Scientist: The target is an AraC-family transcriptional regulator from Alphaproteobacteria: MLKDALIYDARGNPIRQHHKVNSRDWDEIRDWSNRVYMPYRVAPTGAAATPASTMHSARVGRIIVTRFAYGIPVRVQDWSEDAGNAVVLTTIAGNARHAATARQFEDTGIGESFVADCSRIDHLIDFDPDHLQLNLTIPHAVLEQACRDWLGFVPGDALWQHKCRIGGRARPGSR

The starting minibinder is: LEKLKKDIVKNFLRRVVLLVFENVFKKYGEEEVSKLREIYDFYKEEFGDDRSEEEVKEEYIEFLQ

Modelled complex:
Amino acid sequence: MLKDALIYDARGNPIRQHHKVNSRDWDEIRDWSNRVYMPYRVAPTGAAATPASTMHSARVGRIIVTRFAYGIPVRVQDWSEDAGNAVVLTTIAGNARHAATARQFEDTGIGESFVADCSRIDHLIDFDPDHLQLNLTIPHAVLEQACRDWLGFVPGDALWQHKCRIGGRARPGSR
Amino acid sequence: LEKLKKDIVKNFLRRVVLLVFENVFKKYGEEEVSKLREIYDFYKEEFGDDRSEEEVKEEYIEFLQ
């Protein structure tokens, strides 16, 4: 598993961070997450109100990879429509619950991914206090160029009409 | 039927994500991409498909029709 992702590169050298990588300040955390992902709403769900976040990032070309944790249980929702980014959210510790309703949900445990295309999302995410996420933020233009190179065209509305919700690898017993 | 449509889109997007990494690796030097190598290897295994790029592409093109 990717325990030291974005702390060290493949050669074992420290990856330089241009910002504070730990924070207990909601304003710092929200400012960072708005820059590397998009605006959304976050609130604590348990007794702890002060986060203990980790916030590592690396940019290569136009993609951003992040190693991120809130350190307390939180709920995120109301992701910005038309932010122009897709986010691939992968759990590398703990658990995330992606809920459309109180009774319809999917969990992503260690090694499992959820793809959010930064279009409207019909559900919210509850993160466990020990949840650690490895995320890819990919601009729509980068996805479209990859499609153009591979397919010879951009799928247009078909690519974005299927707001990608909930996805991990299919596994025995997964829902 | 609805499950099949979701799987086709999922496999397509998994492949697009891998292609994004591969395009980055073509454009940027080894020092820049070394940050991403271990992460790409993870996604290649996690999103990997035993079908060829062409087979995944054809499935998605037929889905669009």
């Amino acid at each position: 598993m990717l325990k030291d992702a974005l702390i060290y590169d493949a050669r074992g050298n420290p990856i330089r961070q241009h910002h504070k990588v730990n924070s207990r300040d909601w304003d710092e955390i929200r400012d960072w997450s708005n820059r590397v992902y998009m605006p959304y709403r976050v609130a604590p769900t348990g007794a702890a109100a002060t986060p203990a976040s980790t916030m590592h990032s690396a940019r290569v070309g136009r993609i951003i990879v992040t190693r991120f944790a809130y350190g307390i249980p939180v709920r995120v929702q109301d992701w910005s429509e038309d932010a122009g980014n897709a986010v691939v959210l992968t759990t590398i510790a703990g658990n995330a619950r992606h809920a459309a309703t109180a009774r319809q949900f999917e969990d992503t445990g260690i090694g499992e991914s959820f793809v959010a295309d930064c279009s409207r999302i019909d559900h919210l995410i509850d993160f466990d206090p020990d949840h650690l996420q490895l995320n890819l933020t990919i601009p729509h233009a980068v996805l479209e160029q990859a499609c153009r190179d591979w397919l010879g065209f951009v799928p247009g509305d078909a690519l974005w009409q299927h707001k990608c919700r909930i996805g991990g690898r299919a596994r025995p017993g997964s829902r | 039927l609805e499950k099949l449509k979701k799987d086709i889109v999922k496999n397509f997007l998994r492949r697009v994500v891998l292609l994004v990494f591969e395009n980055v690796f073509k454009k940027y030097g080894e020092e820049e991409v070394s940050k991403l190598r271990e992460i790409y290897d993870f996604y290649k295994e996690e999103f990997g498909d035993d079908r060829s790029e062409e087979e995944v592409k054809e499935e998605y093109i037929e889905f669009l029709q």

All structures and binding changes here are computed predictions, not laboratory measurements.

The first step puts glutamate in place of the binder's Tyr43, which touches target Val88 and Leu136 and hydrogen-bonds to Thr90. Which way, if any, does binding move?

Colleague: Sharply downward in the prediction, so the starting design remains the incumbent, our best so far. Glu43 hydrogen-bonds to target Ser113, but the tyrosine's contacts vanish and the binder shifts. A charge probably suits this largely nonpolar patch poorly.

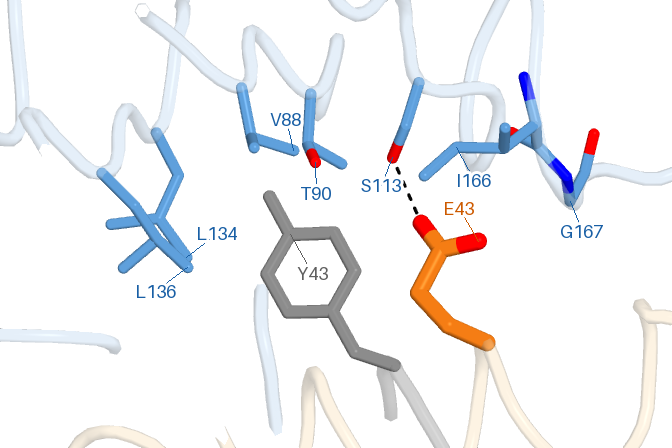
Glutamate in place of binder Tyr43, with the old side chain gray, the new one orange, and target residues including Val88, Thr90, Ser113 and Leu136 blue. In every panel, a dashed line is a polar contact in that particular model; the text counts only contacts that most of the models share.

Scientist: Binder Ser34 shares a backbone hydrogen bond with target Ala10. How does asparagine in its place rank against the incumbent?

Colleague: About level in predicted binding, so serine stays. Asn34 rests against target Asp9 and Arg11, perhaps offsetting the loss of that bond.

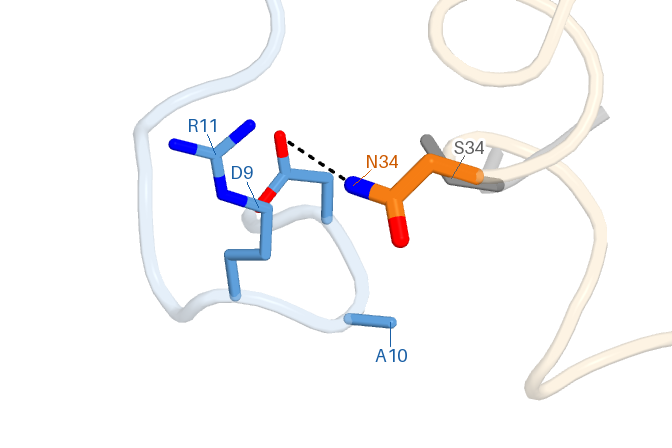
Asparagine in place of binder Ser34, with target Asp9, Ala10 and Arg11.

Scientist: Leu13, in the binder's first helix, contacts target Leu159 and Cys164. Does tyrosine in its place improve affinity?

Colleague: Yes, predicted affinity improves, and this becomes the incumbent. Tyr13 reaches target Val115, Trp160 and Ile166, and binder Phe12 also picks up target Trp160. The larger ring plausibly fills this hydrophobic region better, although neighbouring contacts rearrange too.

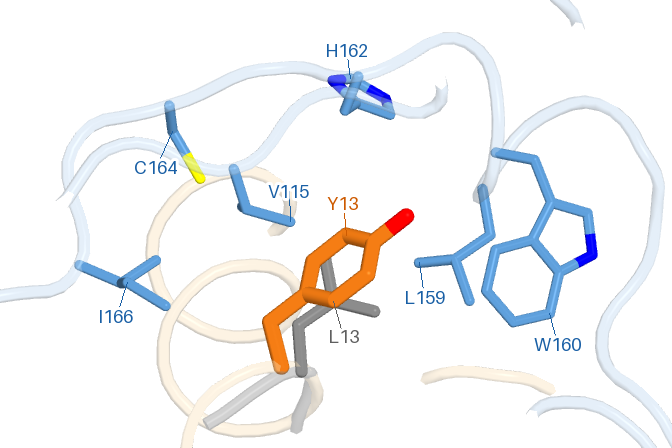
Tyrosine in place of binder Leu13, with target Val115, Leu159, Trp160, Cys164 and Ile166.

Scientist: Lys35, in the binder's second helix, lies against target Ile15 and Ala58. What comes of isoleucine in its place?

Colleague: No meaningful shift in computed binding, so lysine stays. Ile35 touches target Leu6 and Ile15, apparently serving as well as the hydrocarbon stretch of lysine.

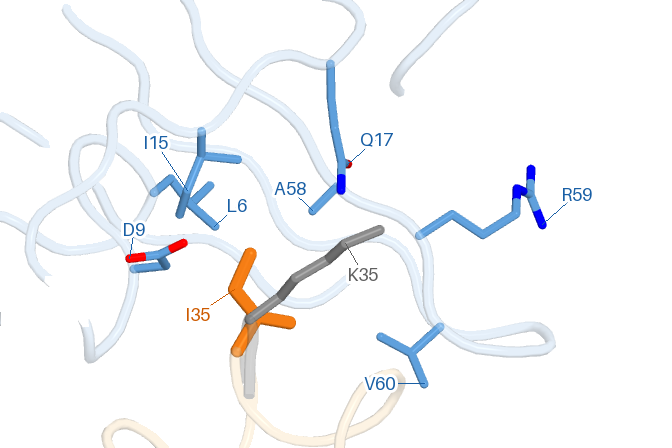
Isoleucine in place of binder Lys35, with target Leu6, Ile15 and Ala58.

Scientist: Arg15, in the binder's first helix, leans on target Trp150. Does tryptophan in its place compromise recognition?

Colleague: Yes, predicted recognition suffers, and the mutation is dropped. Trp15 still meets target Trp150, but binder Tyr13 loses its contact with target Ile166, and binder Arg14 its hydrogen bond there. The bulky ring may unsettle its neighbours.

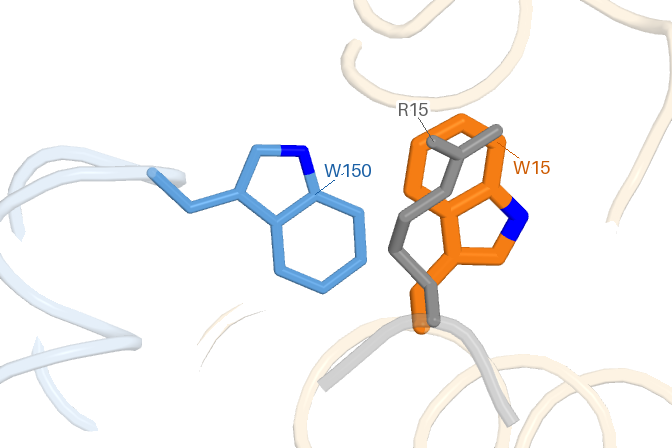
Tryptophan in place of binder Arg15, with target Trp150.

Scientist: Glu32, in the binder's second helix, only grazes target Arg59 and Val60. In what direction, if any, does leucine in its place move binding?

Colleague: Steeply downward, as modelled, so glutamate stays. Leu32 finds no lasting contact, and binder Tyr13, Arg14 and Val16 each lose an interaction. Glutamate may offer a loose attraction to target Arg59, but its sparse contacts don't explain so large a drop.

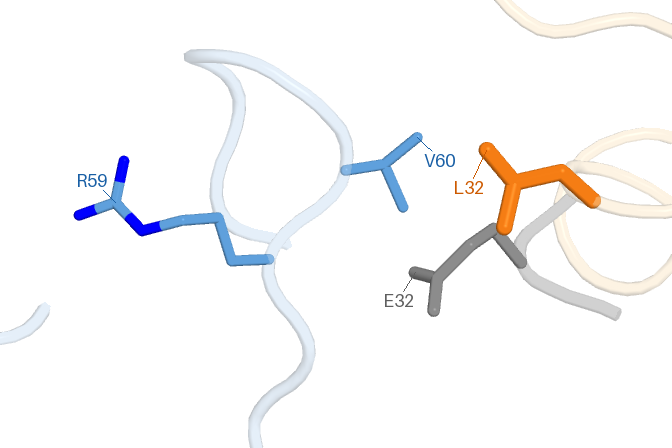
Leucine in place of binder Glu32, with target Arg59 and Val60.

Scientist: Val9, in the binder's first helix, sits against target Leu159 and His162. Where does isoleucine in its place rank?

Colleague: Level with the incumbent in predicted binding, so it isn't adopted. Ile9 keeps both partners, suggesting that the extra carbon fits but adds little.

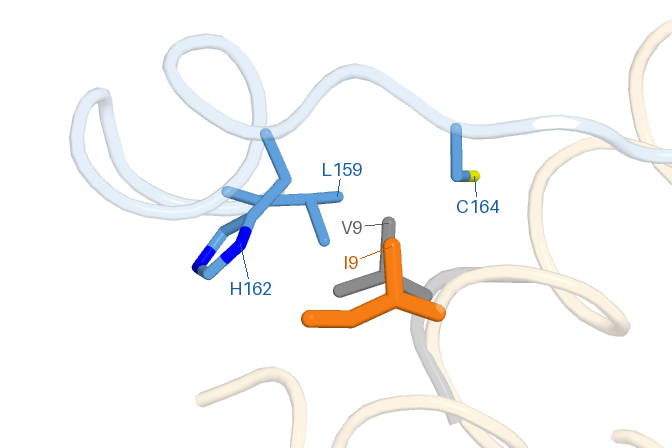
Isoleucine in place of binder Val9, with target Leu159, His162 and Cys164.

Scientist: Glu53, in the binder's third helix, hydrogen-bonds through its backbone to target Trp150. Tell me whether leucine in its place improves affinity.

Colleague: No, expected affinity is steady, and glutamate stays. The bond survives, as it needs no particular side chain. Leu53 also nestles against that tryptophan, to no evident benefit.

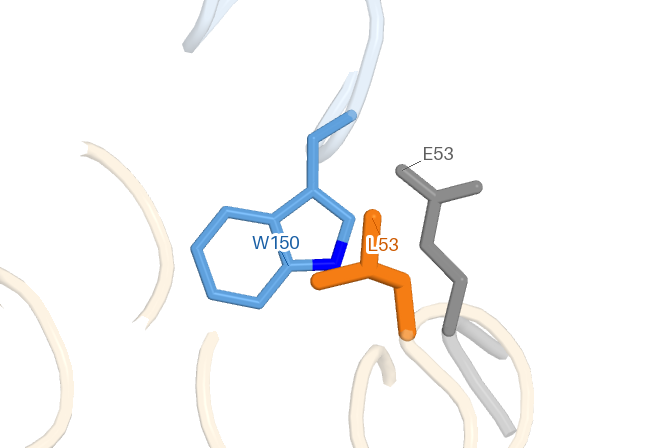
Leucine in place of binder Glu53, with target Trp150.

Scientist: On the same helix, binder Lys57 touches target Trp150 and Leu151 and hydrogen-bonds to the tryptophan's backbone. What is the outcome of threonine in its place?

Colleague: No real change in predicted binding, so the incumbent stands. The shorter Thr57 has no stable contact with the target, which suggests that the lysine's interactions are dispensable in this design.

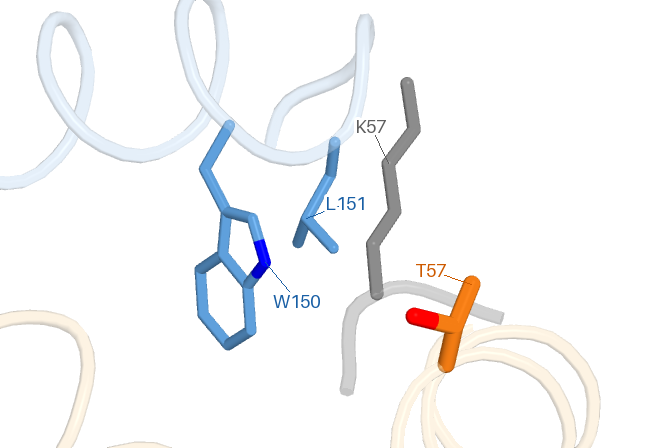
Threonine in place of binder Lys57, with target Trp150 and Leu151.

Scientist: Ile39, in the binder's second helix, meets target Ala5, Leu6 and Leu134. Does valine in its place compromise recognition?

Colleague: No, modelled recognition is essentially unaffected, though isoleucine stays. Of those partners Val39 keeps only Leu134, so a smaller hydrophobic group seems sufficient.

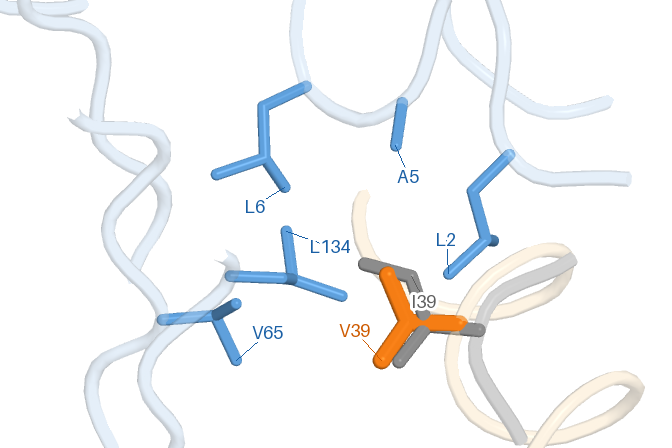
Valine in place of binder Ile39, with target Ala5, Leu6 and Leu134.

Scientist: This step puts glutamine in place of binder Arg15, which rests on target Trp150. Which way, if any, does binding go?

Colleague: Upward in the prediction, so Gln15 joins Tyr13 in the new incumbent. It still touches target Trp150, while binder Tyr43 gains target Leu136 and a few other contacts lapse. Given tryptophan's result, a slim, neutral, polar side chain may fit best, but the contacts don't clearly explain the gain.

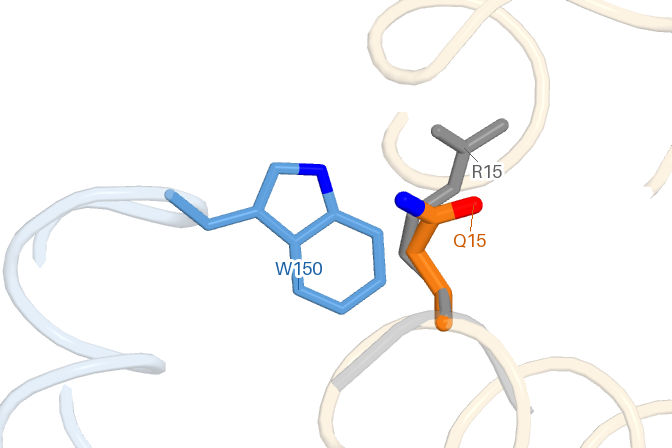
Glutamine in place of binder Arg15, with target Trp150.

Scientist: One helical turn along, binder Leu19 also touches target Trp150. How does phenylalanine in its place rank?

Colleague: Below the incumbent in predicted binding, so leucine stays. Phe19 keeps that contact and adds target Ala146 and Asp149, but binder Val20 loses target Ile138, and binder Glu53 loses its backbone hydrogen bond. Making room for the ring may cost more than it returns.

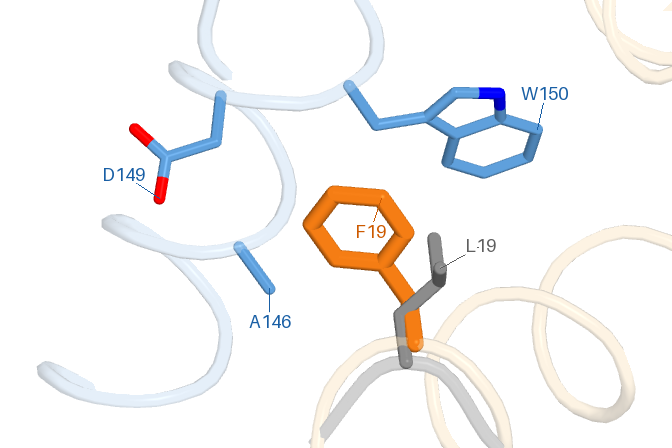
Phenylalanine in place of binder Leu19, with target Ala146, Asp149 and Trp150.

Scientist: Glu38, in the binder's second helix, just brushes target Met1 and Leu2. Does arginine in its place raise affinity?

Colleague: No, computed affinity holds steady, and the mutation is left behind. Arg38 forms a salt bridge with target Asp4 and touches Ala10. Pairing charges means giving up some of their interactions with water, which may cancel the benefit.

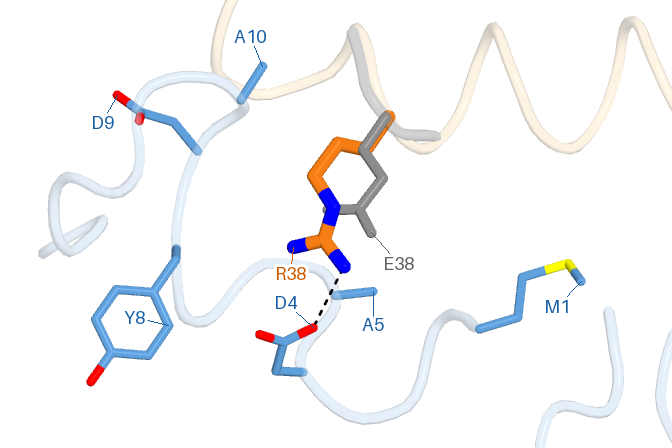
Arginine in place of binder Glu38, with target Met1, Asp4 and Ala10.

Scientist: Binder Val33, on that same helix, has no consistent partner on the target. What happens with threonine in its place?

Colleague: Predicted binding hardly changes, so valine stays. Thr33 only skims target Val60, and a swap of similar size at the margin probably disturbs little.

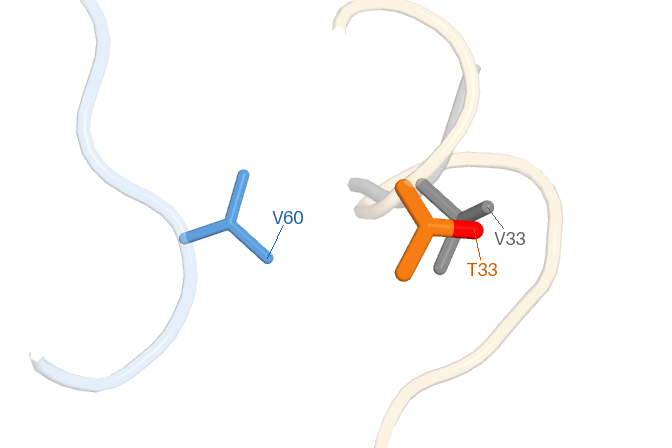
Threonine in place of binder Val33, with target Val60.

Scientist: Tyr28, in the loop after the binder's first helix, lies on target Val60 and Gly61. Does glutamine in its place harm recognition?

Colleague: No, recognition is predicted to be about the same, and the incumbent stands. Gln28 retains target Val60, so the ring appears unnecessary here.

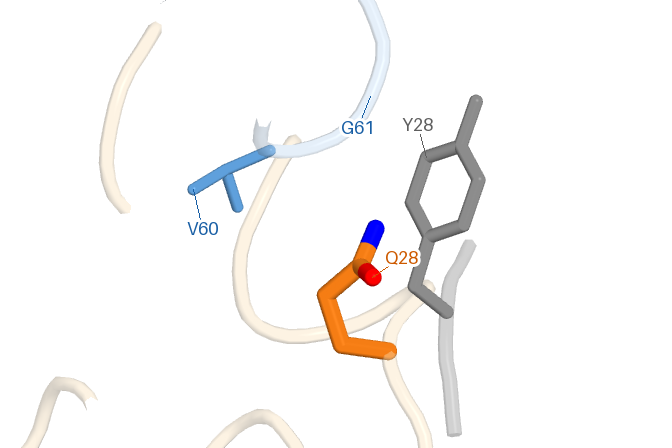
Glutamine in place of binder Tyr28, with target Val60 and Gly61.

Scientist: Leu36, in the binder's second helix, contacts target Val60 and Val65. Where, if anywhere, does tryptophan in its place take binding?

Colleague: Downward, as computed, so leucine stays. Trp36 touches the same two valines, while binder Tyr13, Glu53 and Tyr60 each lose an interaction. The added bulk finds no new partner and may disturb the fit elsewhere.

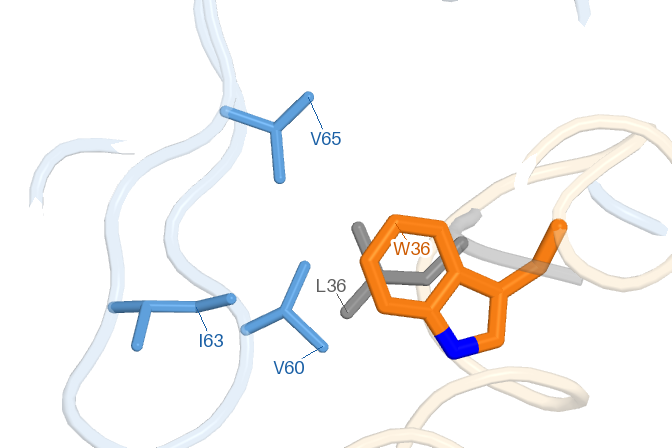
Tryptophan in place of binder Leu36, with target Val60, Ile63 and Val65.

Scientist: Binder Lys57 still touches target Trp150 and Leu151, with its hydrogen bond to the former's backbone. How does leucine in its place rank?

Colleague: Below the incumbent in expected binding, so lysine stays. Leu57 touches only target Leu151. The missing bond is an incomplete explanation, since threonine loses it without penalty in the earlier incumbent. Leucine's shape or greasiness may alter the surrounding fit, but the cause is uncertain.

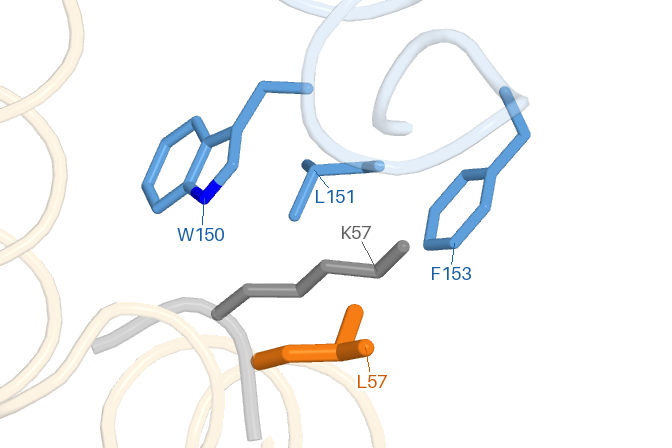
Leucine in place of binder Lys57, with target Trp150, Leu151 and Phe153.

Scientist: Does affinity improve with asparagine in place of binder Val9, which touches target Leu159 and His162?

Colleague: No, predicted affinity drops greatly, and valine stays. Asn9 keeps both partners and even hydrogen-bonds to the histidine, but binder Tyr13, Phe47 and Tyr60 each lose a contact. Since isoleucine is tolerated, this site likely prefers a nonpolar group, with one bond failing to repay the cost of removing an amide from water.

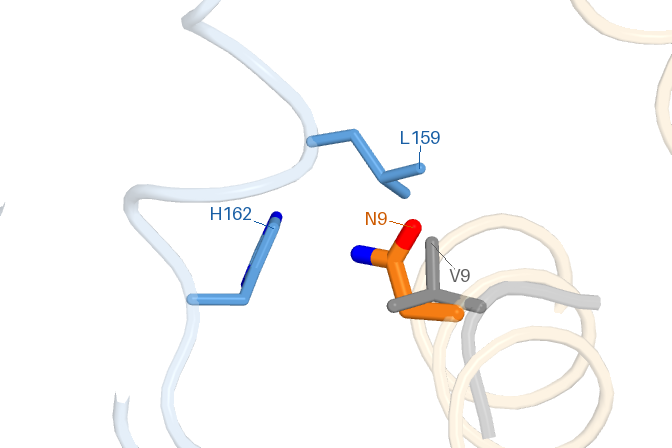
Asparagine in place of binder Val9, with target Leu159 and His162.

Scientist: Which design is best overall?

Colleague: The one with tyrosine in place of Leu13 and glutamine in place of Arg15. It is predicted to bind better than the start, and its interface is modelled with confidence. Its sequence is: LEKLKKDIVKNFYRQVVLLVFENVFKKYGEEEVSKLREIYDFYKEEFGDDRSEEEVKEEYIEFLQ

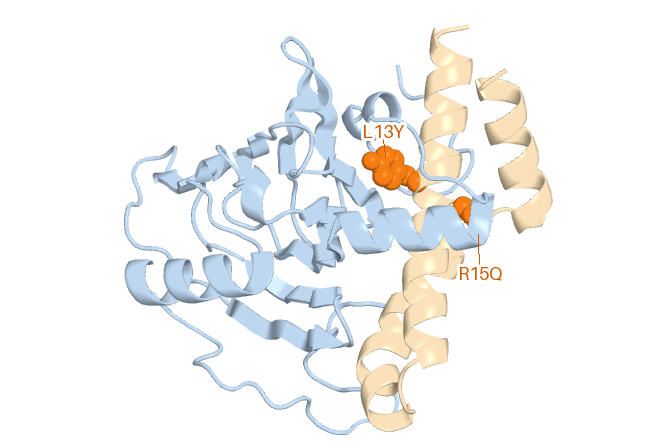
The whole final complex, with the target pale blue, the binder pale orange, and binder Tyr13 and Gln15 as orange spheres.

Scientist: What does this target want from a binder?

Colleague: The predictions favor a broad, mostly hydrophobic face with carefully sized side chains. On the binder's first helix, that means valine or isoleucine at 9 and tyrosine at 13, reaching target Val115, Trp160 and Ile166. Beside target Trp150, they favor glutamine at binder position 15 and leucine at 19.

On the second helix, they favor keeping Glu32, for unclear reasons, Leu36 against the target's valines, and Tyr43, which combines a ring for packing with a hydrogen bond to target Thr90. Isoleucine or valine serves at binder position 39. Binder Phe12, Val20, Phe42, Phe47 and Tyr60 also carry the modelled interface, though no mutation tests them. Binder positions 28, 33, 34, 35, 38 and 53 each accept the one replacement tried, and 57 tolerates threonine.

The predictions argue most strongly against asparagine at 9, leucine at 32 and glutamate at 43, and also against bulky rings at 15, 19 or 36 and leucine at 57. They favor side chains that suit their surroundings, and do not reliably reward an extra contact, hydrogen bond or salt bridge.